# Substitutions in a nanobody directed at a *Leptospira yasudae* cysteine hydrolase

The target is an isochorismatase family cysteine hydrolase from *Leptospira yasudae*, possibly a single domain of the full protein.

Target sequence: MKNALIVNDFQKDFTSDNGFYAKRHPNRRKIIEAKTNLRSLLRSERSFDRYIIASNYKENQFEEDLSMCIPNTEGHELDFELSDTTNLFYKEEHSIFSNRKLTEELQQENYDSLFLTGFLAEYCVYKSALDSFNLGLNTYIIPECIGTADEKYESSIQKIQELGAKSISLTEFQMSFIESNP

Starting nanobody (VHH) sequence: EVQLVESGGGLVQPGGSLRLSCAASGVTGSILEMGWFRQAPGKGREFVATHSSYDGDERTNYADSVKGRFTISRDNAGNSVYLQMNSLRAEDTAVYYCLFIITRSPSRNYARIYWGQGTQVTVSS

A model of the two together, with the target as the first chain:
Amino acid sequence: MKNALIVNDFQKDFTSDNGFYAKRHPNRRKIIEAKTNLRSLLRSERSFDRYIIASNYKENQFEEDLSMCIPNTEGHELDFELSDTTNLFYKEEHSIFSNRKLTEELQQENYDSLFLTGFLAEYCVYKSALDSFNLGLNTYIIPECIGTADEKYESSIQKIQELGAKSISLTEFQMSFIESNP
Amino acid sequence: EVQLVESGGGLVQPGGSLRLSCAASGVTGSILEMGWFRQAPGKGREFVATHSSYDGDERTNYADSVKGRFTISRDNAGNSVYLQMNSLRAEDTAVYYCLFIITRSPSRNYARIYWGQGTQVTVSS
């Protein structure tokens, strides 16, 4: 079986206490939980391929005064570290499938399942789930590894599930796909 | 194959200085970012400083704990990065790793992160 973990927009402007999002959204418990869980998954022994997607946005790209994840800023940097060589896919739109190389690779690799995680639930994660469904890719979400502002979290997860995306709990994912026993 | 080699670590007294170097070989594309991370015993690897040059604009960024004491720089040829560490403290003791982000993609929509093997910095009286 061949599975892929998709980690979207795990960048300081979305997830760091000093990032753009933190300045506008004081209630970020769901973001903090998601990033803690993702860091744990990324450090684990694994039986899945990892796809790291980062946004390259411009000033005011989607709305006036929404300027985040701009290349050459601290906010653009990944908010996690890996000890091995890591491949990065960059995007300039909400959906990860706006990156043609990533889209072609995910379609060509014949993954049994894609596991979608990251930030923000109502934007990039939602749009990526929609595109994944329309491409016929077998896609799960791991809700404990998806974040946004607390007040938007439950409705955003529900909207993703209403697309037809399947959910797997973090515990079940770990039992199924993480090598047992340190 | 891209390889990163750190050097310049060592033992130094509190208040002292060290200069770390990292040289990249085998680079066949564009360097988007160079940086330094560190890992103290029993802890995770933490950010120290980066120098990035996406789209020709350059910027440096520092962790709050090192601002004003550490300076990141690069050579004009572009394949080496340096970390000048001044006013060293015991809490700066760690293995320091350099990082390069390199793209071979003309559209710059795909890159790879490379890590060095690390150099030990020990600050002890």

The site comprises a target strand, Asn87 to Tyr90, and nearby loops bearing Asn72, Glu77 and Leu82 to Thr86. The nanobody's CDR3 runs along the strand, while CDR2 meets the Asn72 loop. All structures and binding outcomes are predictions from modeled interfaces, and none is a measurement.

Numbering is sequential along each chain rather than by an antibody scheme. Every substitution is in the binder, and each mutant is built on and compared with the incumbent, the best design so far.

## 1. Thr50Ile + Asn109Leu

When Thr50Ile + Asn109Leu is put into the binder, predicted affinity falls. In CDR2, Thr50 hydrogen-bonds to target Glu77, which isoleucine, lacking a hydroxyl, only grazes. In CDR3, Leu109 keeps the backbone hydrogen bonds but shifts its packing from target Asn99 to Arg100 and Lys101. The lost bond to Glu77 may contribute, although the substitutions are not separated.

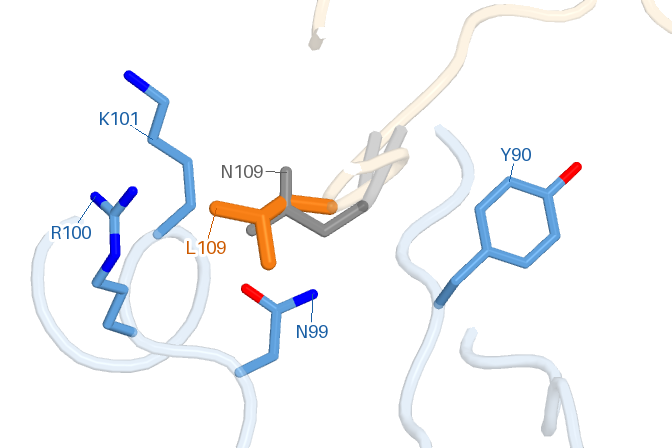
Asn109Leu beside target Tyr90, Asn99, Arg100 and Lys101, with the old side chain gray, the new one orange and target residues blue. In every panel, a dashed line is a polar contact in that particular model; some don't hold up in repeat predictions, and the text doesn't count them.

## 2. Ser52Ile

Once Ser52Ile is introduced, modeled binding declines. Ser52 in CDR2 both touches and hydrogen-bonds to target Asn72, whereas isoleucine only touches it. Binder Ser53 also loses its backbone bond to Asn72, suggesting that a larger, nonpolar group suits this polar spot poorly.

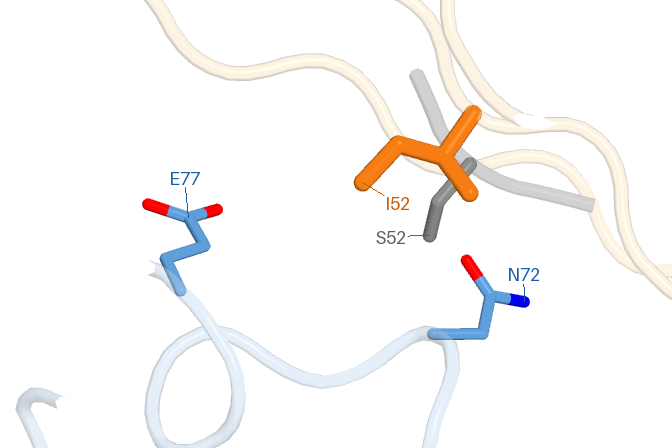
Ser52Ile with target Asn72 and Glu77.

## 3. Asp57Lys

In silico, Asp57Lys looks about neutral. This CDR2 position bonds to target Asn72 through its backbone, which may explain why the charge reversal is tolerated. Binder Ser53 and Tyr54 lose some contacts without evident cost. The starting design remains the incumbent.

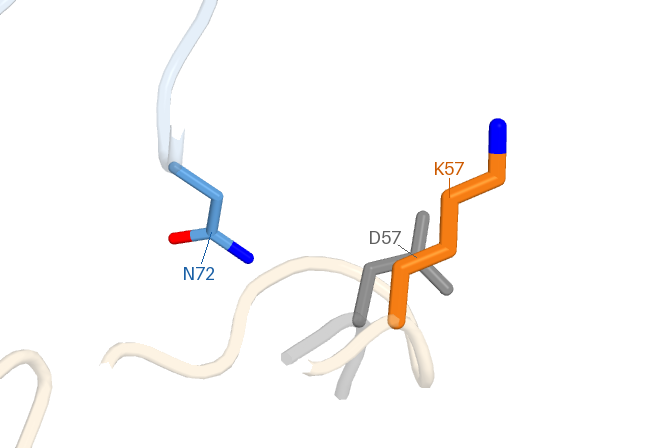
Asp57Lys with target Asn72.

## 4. Glu33Asp

With Glu33Asp in the binder, computed affinity drops. Glu33 in CDR1 lies close to the like-charged target Glu77, and the shorter aspartate makes no stable target contact. Any relief from repulsion is apparently outweighed, perhaps because binder Tyr54 loses contact with target His76 and Tyr90, and binder Asn109 no longer packs against target Asn99.

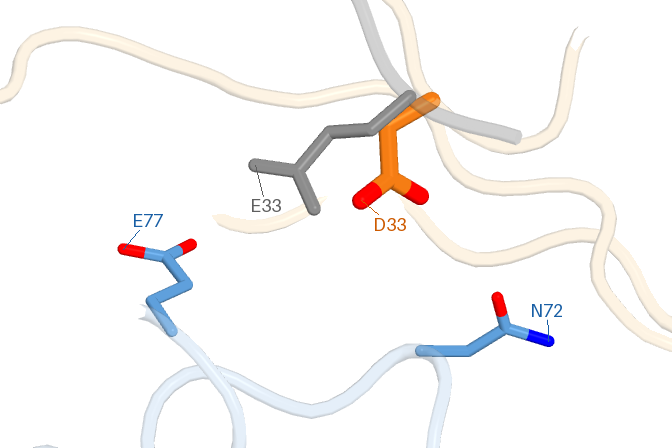
Glu33Asp with target Asn72 and Glu77.

## 5. Asp57Arg + Tyr110Phe

When Asp57Arg + Tyr110Phe enters the incumbent, predicted binding improves. Arg57 keeps the backbone bond to target Asn72. In CDR3, Phe110 gives up the tyrosine's hydrogen bond to target Asn87 but still lies against Asn87, Phe89 and Lys101, so the ring seems to matter more than the hydroxyl. Framework Trp115 gains a bond to the backbone of target Asp84. Neither substitution can be credited alone, and both are carried forward.

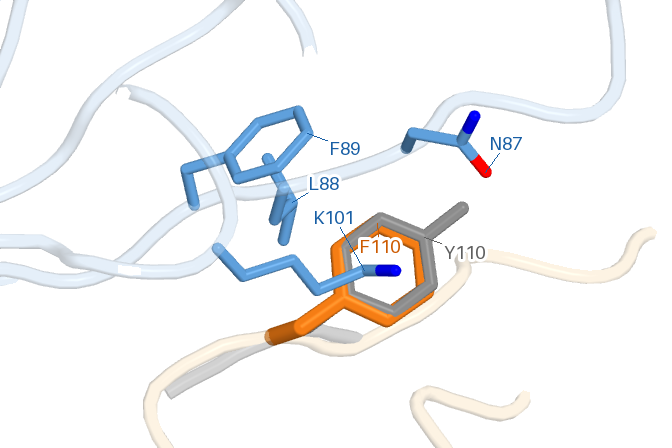
Tyr110Phe with target Asn87, Leu88, Phe89 and Lys101.

## 6. Phe110Ile + Ile113Met

Assessed computationally, Phe110Ile + Ile113Met looks like a major downgrade. The mutant cannot be placed on the target with confidence, so its contacts are unknown. It replaces both the flat ring against target Phe89 and the branched CDR3 side chain against target Thr86 and Leu88, and either change could be responsible.

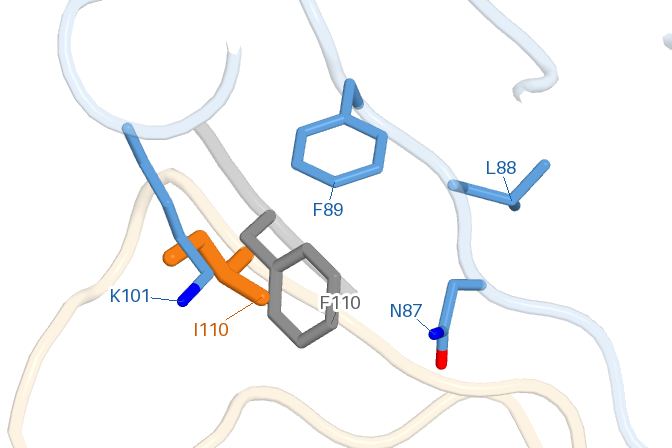
Phe110Ile, superimposed on the incumbent's pose, with target Asn87, Leu88, Phe89 and Lys101.

## 7. Phe110Ser + Arg112Asn

Putting Phe110Ser + Arg112Asn into the binder sharply lowers expected affinity, and no reliable binding mode emerges. In the incumbent, Arg112 of CDR3 rests on target Thr85 and hydrogen-bonds to Asn87. Shortening it while removing the ring at 110 plausibly leaves too little side-chain contact along the strand.

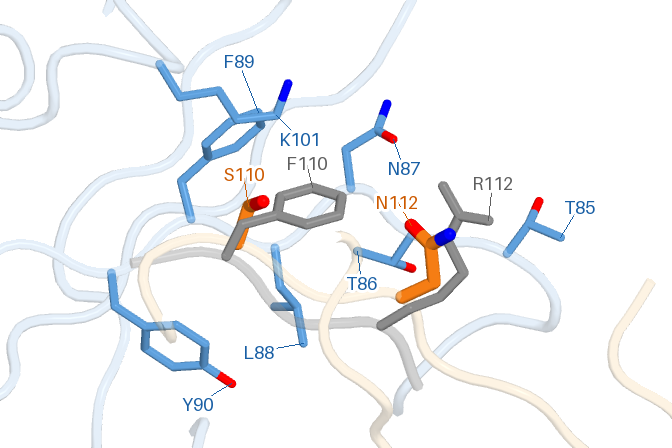
Phe110Ser + Arg112Asn with target Thr85 to Tyr90 and Lys101.

## 8. Tyr54Asn + Arg112Trp

On introducing Tyr54Asn + Arg112Trp, modeled binding declines steeply, leaving the orientation uncertain. The pair removes the CDR2 ring that covers target Pro71 and Asn72, and puts a rigid indole where a flexible arginine reaches target Asn87. Both anchoring regions may suffer.

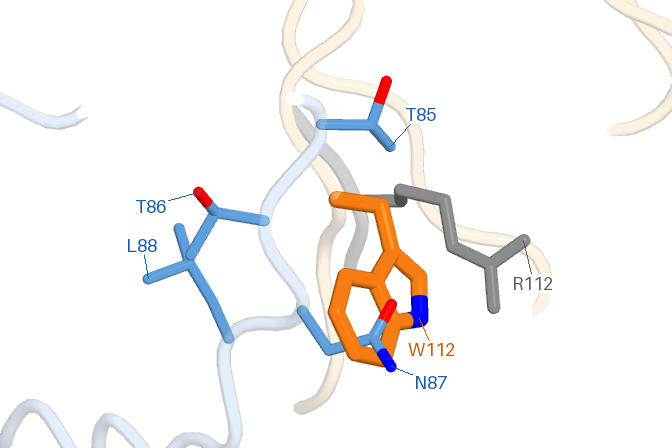
Arg112Trp, overlaid on the incumbent's pose, with target Thr85 to Leu88.

## 9. Arg59Gln + Asn109Tyr

In the model, Arg59Gln + Asn109Tyr looks like a downgrade. Gln59 in CDR2 still touches target Asn72 but loses the arginine's bond to that residue's backbone and its contact with Thr73. Tyr109 preserves its backbone bonds yet no longer packs against target Asn99. Leucine also loses this packing, so asparagine may fit better, although both replacements have a partner substitution.

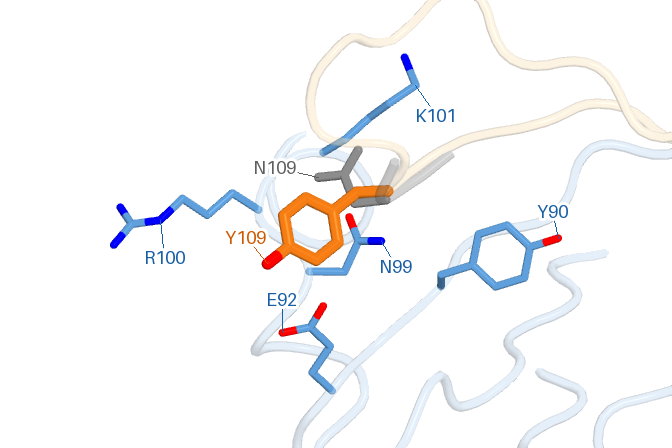
Asn109Tyr with target Tyr90, Glu92, Asn99, Arg100 and Lys101.

## 10. Ser52Thr + Phe110Tyr

When the binder carries Ser52Thr + Phe110Tyr, predicted affinity falls. Thr52 retains the hydrogen bond to target Asn72, and Tyr110 restores the one to target Asn87, while binder Ala111 loses its packing on target Tyr90. These contacts do not readily explain the decline, but an added hydrogen bond evidently does not ensure a gain.

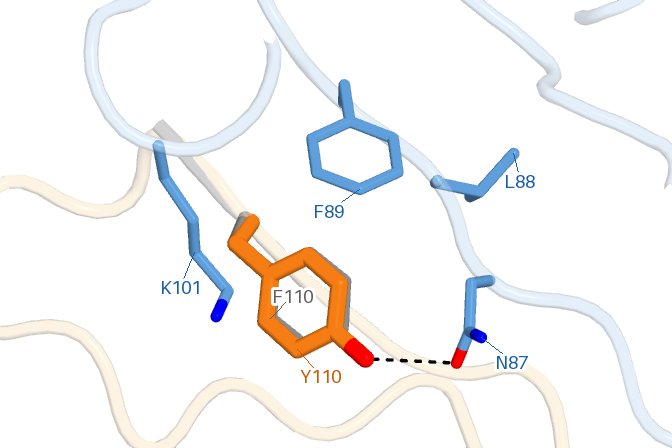
Phe110Tyr with target Asn87, Leu88, Phe89 and Lys101.

## 11. Leu32Phe + Ala111Leu

With Leu32Phe + Ala111Leu in the incumbent, computed binding weakens greatly, and the model settles on no trustworthy complex. Leu32 in CDR1 only brushes target Tyr90. Ala111 in CDR3 packs against the same ring and pairs its backbone with target Leu88. Enlarging both may crowd the strand pairing.

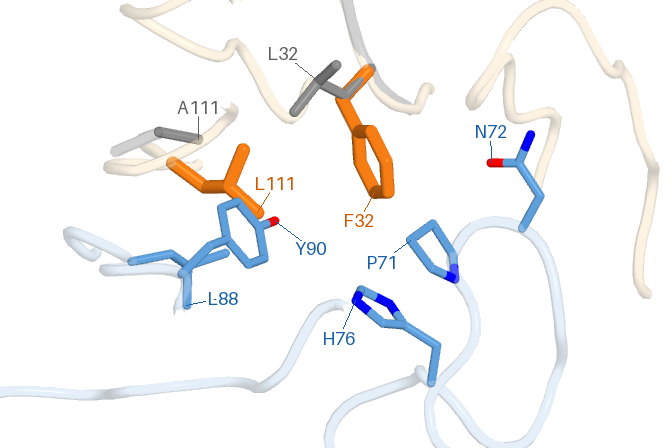
Leu32Phe + Ala111Leu, laid onto the incumbent's pose, with target Pro71, Asn72, His76, Leu88 and Tyr90.

## 12. Ile113Leu

In silico, Ile113Leu looks like an upgrade. Leucine keeps the backbone bond to target Thr86 and the packing on Thr86 and Leu88, and additionally reaches Thr85 and Asn87. Moving the branch one carbon outward probably improves the fit, even though binder Ile101, Ala111 and Arg112 shed some packing. This mutant becomes the incumbent.

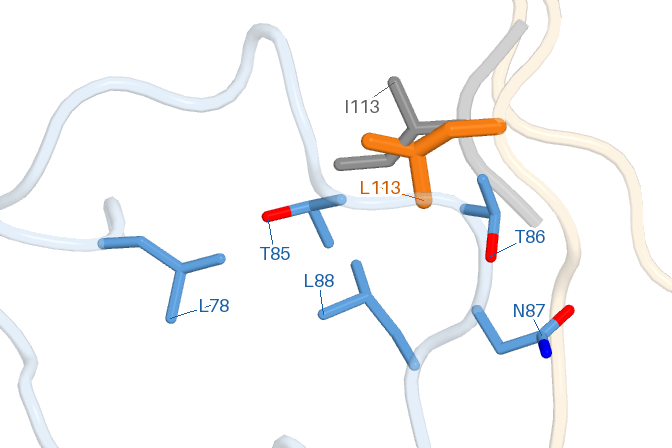
Ile113Leu with target Leu78 and Thr85 to Leu88.

## 13. Ser53Val + Leu99Phe

When Ser53Val + Leu99Phe is put into the binder, predicted affinity falls sharply. Val53 in CDR2, like the serine, hardly meets target Asn72, and Phe99 in CDR3 loses the leucine's faint contact with target Leu82. The damage may be indirect: binder Leu113 stops packing against target Thr85, Thr86 and Asn87, although other CDR3 residues gain contacts.

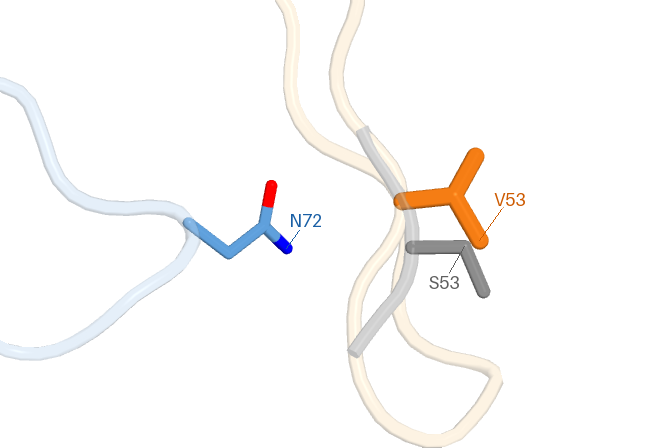
Ser53Val with target Asn72.

## 14. Arg57Leu

After Arg57Leu is introduced, modeled binding declines. The backbone bond to target Asn72 survives, so local contacts do not explain the result, but binder Leu113 loses its packing on target Thr85 and Asn87. Since aspartate and lysine perform alike here, the position may prefer a polar side chain without requiring a particular charge.

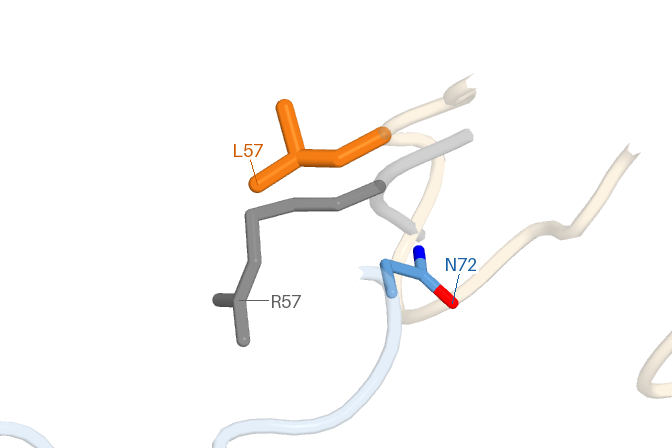
Arg57Leu with target Asn72.

## 15. Leu99Arg + Phe110Tyr

Evaluated computationally, Leu99Arg + Phe110Tyr looks like a severe downgrade, with no dependable placement on the target. Tyr110 is compatible with a defined complex in other designs, so suspicion falls on Arg99, which brings a charge to a nonpolar position near target Leu82. It is not tested alone, however.

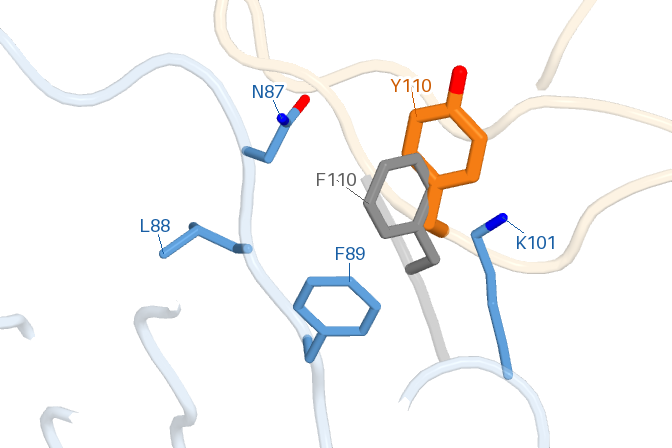
Phe110Tyr, superimposed on the incumbent's pose, with target Asn87, Leu88, Phe89 and Lys101.

## 16. Asn109His + Leu113Asn

With Asn109His + Leu113Asn in the binder, expected affinity drops steeply, and the complex cannot be modeled with confidence. Histidine replaces the amide resting on target Asn99, while asparagine makes the side chain against target Thr85 to Leu88 polar. Altering both ends of the paired CDR3 segment may undermine it.

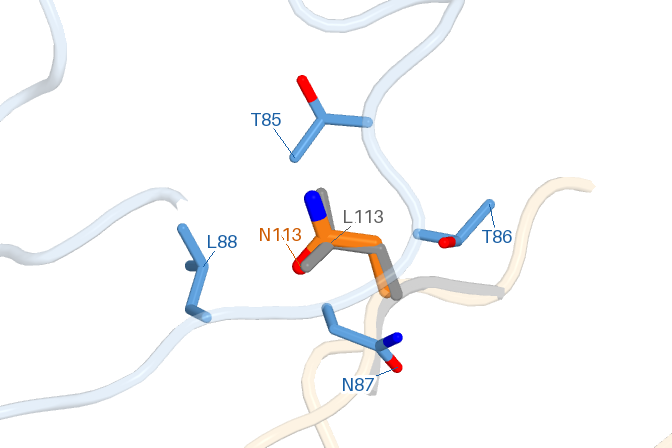
Leu113Asn, overlaid on the incumbent's pose, with target Thr85 to Leu88.

## The resulting design

The best design is mutant 12, which carries Asp57Arg + Tyr110Phe + Ile113Leu. It is predicted to bind far better than the starting nanobody, with moderate confidence in the modeled interface.

Final sequence: EVQLVESGGGLVQPGGSLRLSCAASGVTGSILEMGWFRQAPGKGREFVATHSSYDGRERTNYADSVKGRFTISRDNAGNSVYLQMNSLRAEDTAVYYCLFIITRSPSRNFARLYWGQGTQVTVSS

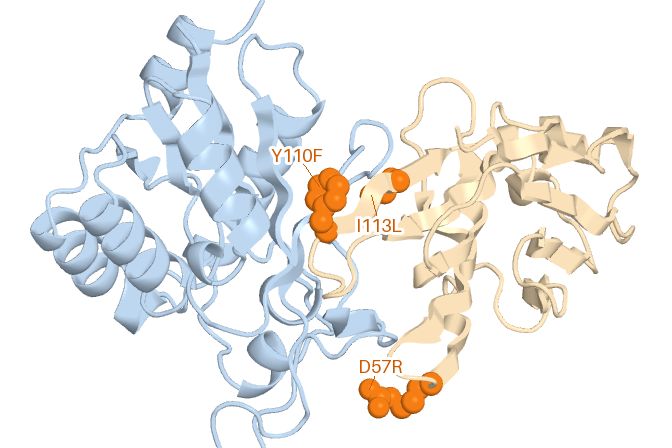
The whole final complex, with the target pale blue, the binder pale orange and side chains that differ from the start as orange spheres.

## What the predictions favor

The predictions favor a CDR3 that pairs with the target strand, with the backbones of binder Asn109, Ala111 and Leu113 bonding to target Tyr90, Leu88 and Thr86, respectively. Leucine at 113 is the only gain traced to a single substitution. Evidence from paired substitutions also supports asparagine at 109, an aromatic ring (preferably phenylalanine) at 110, a small residue at 111 and arginine at 112 to reach target Asn87. Framework Arg45 and Trp115 extend the interface over target Leu82 and Ser83.

Around target Asn72, the favored CDR2 has a small hydrogen-bonding serine at 52, a tyrosine ring at 54, a polar residue such as arginine at 57, and arginine at 59.

The models argue against isoleucine at binder position 52, leucine at 57 and shortening Glu33. Replacing the ring at 110, making 113 polar or enlarging Leu32, Leu99 or Ala111 accompanies large predicted losses, although each is seen only alongside a second substitution.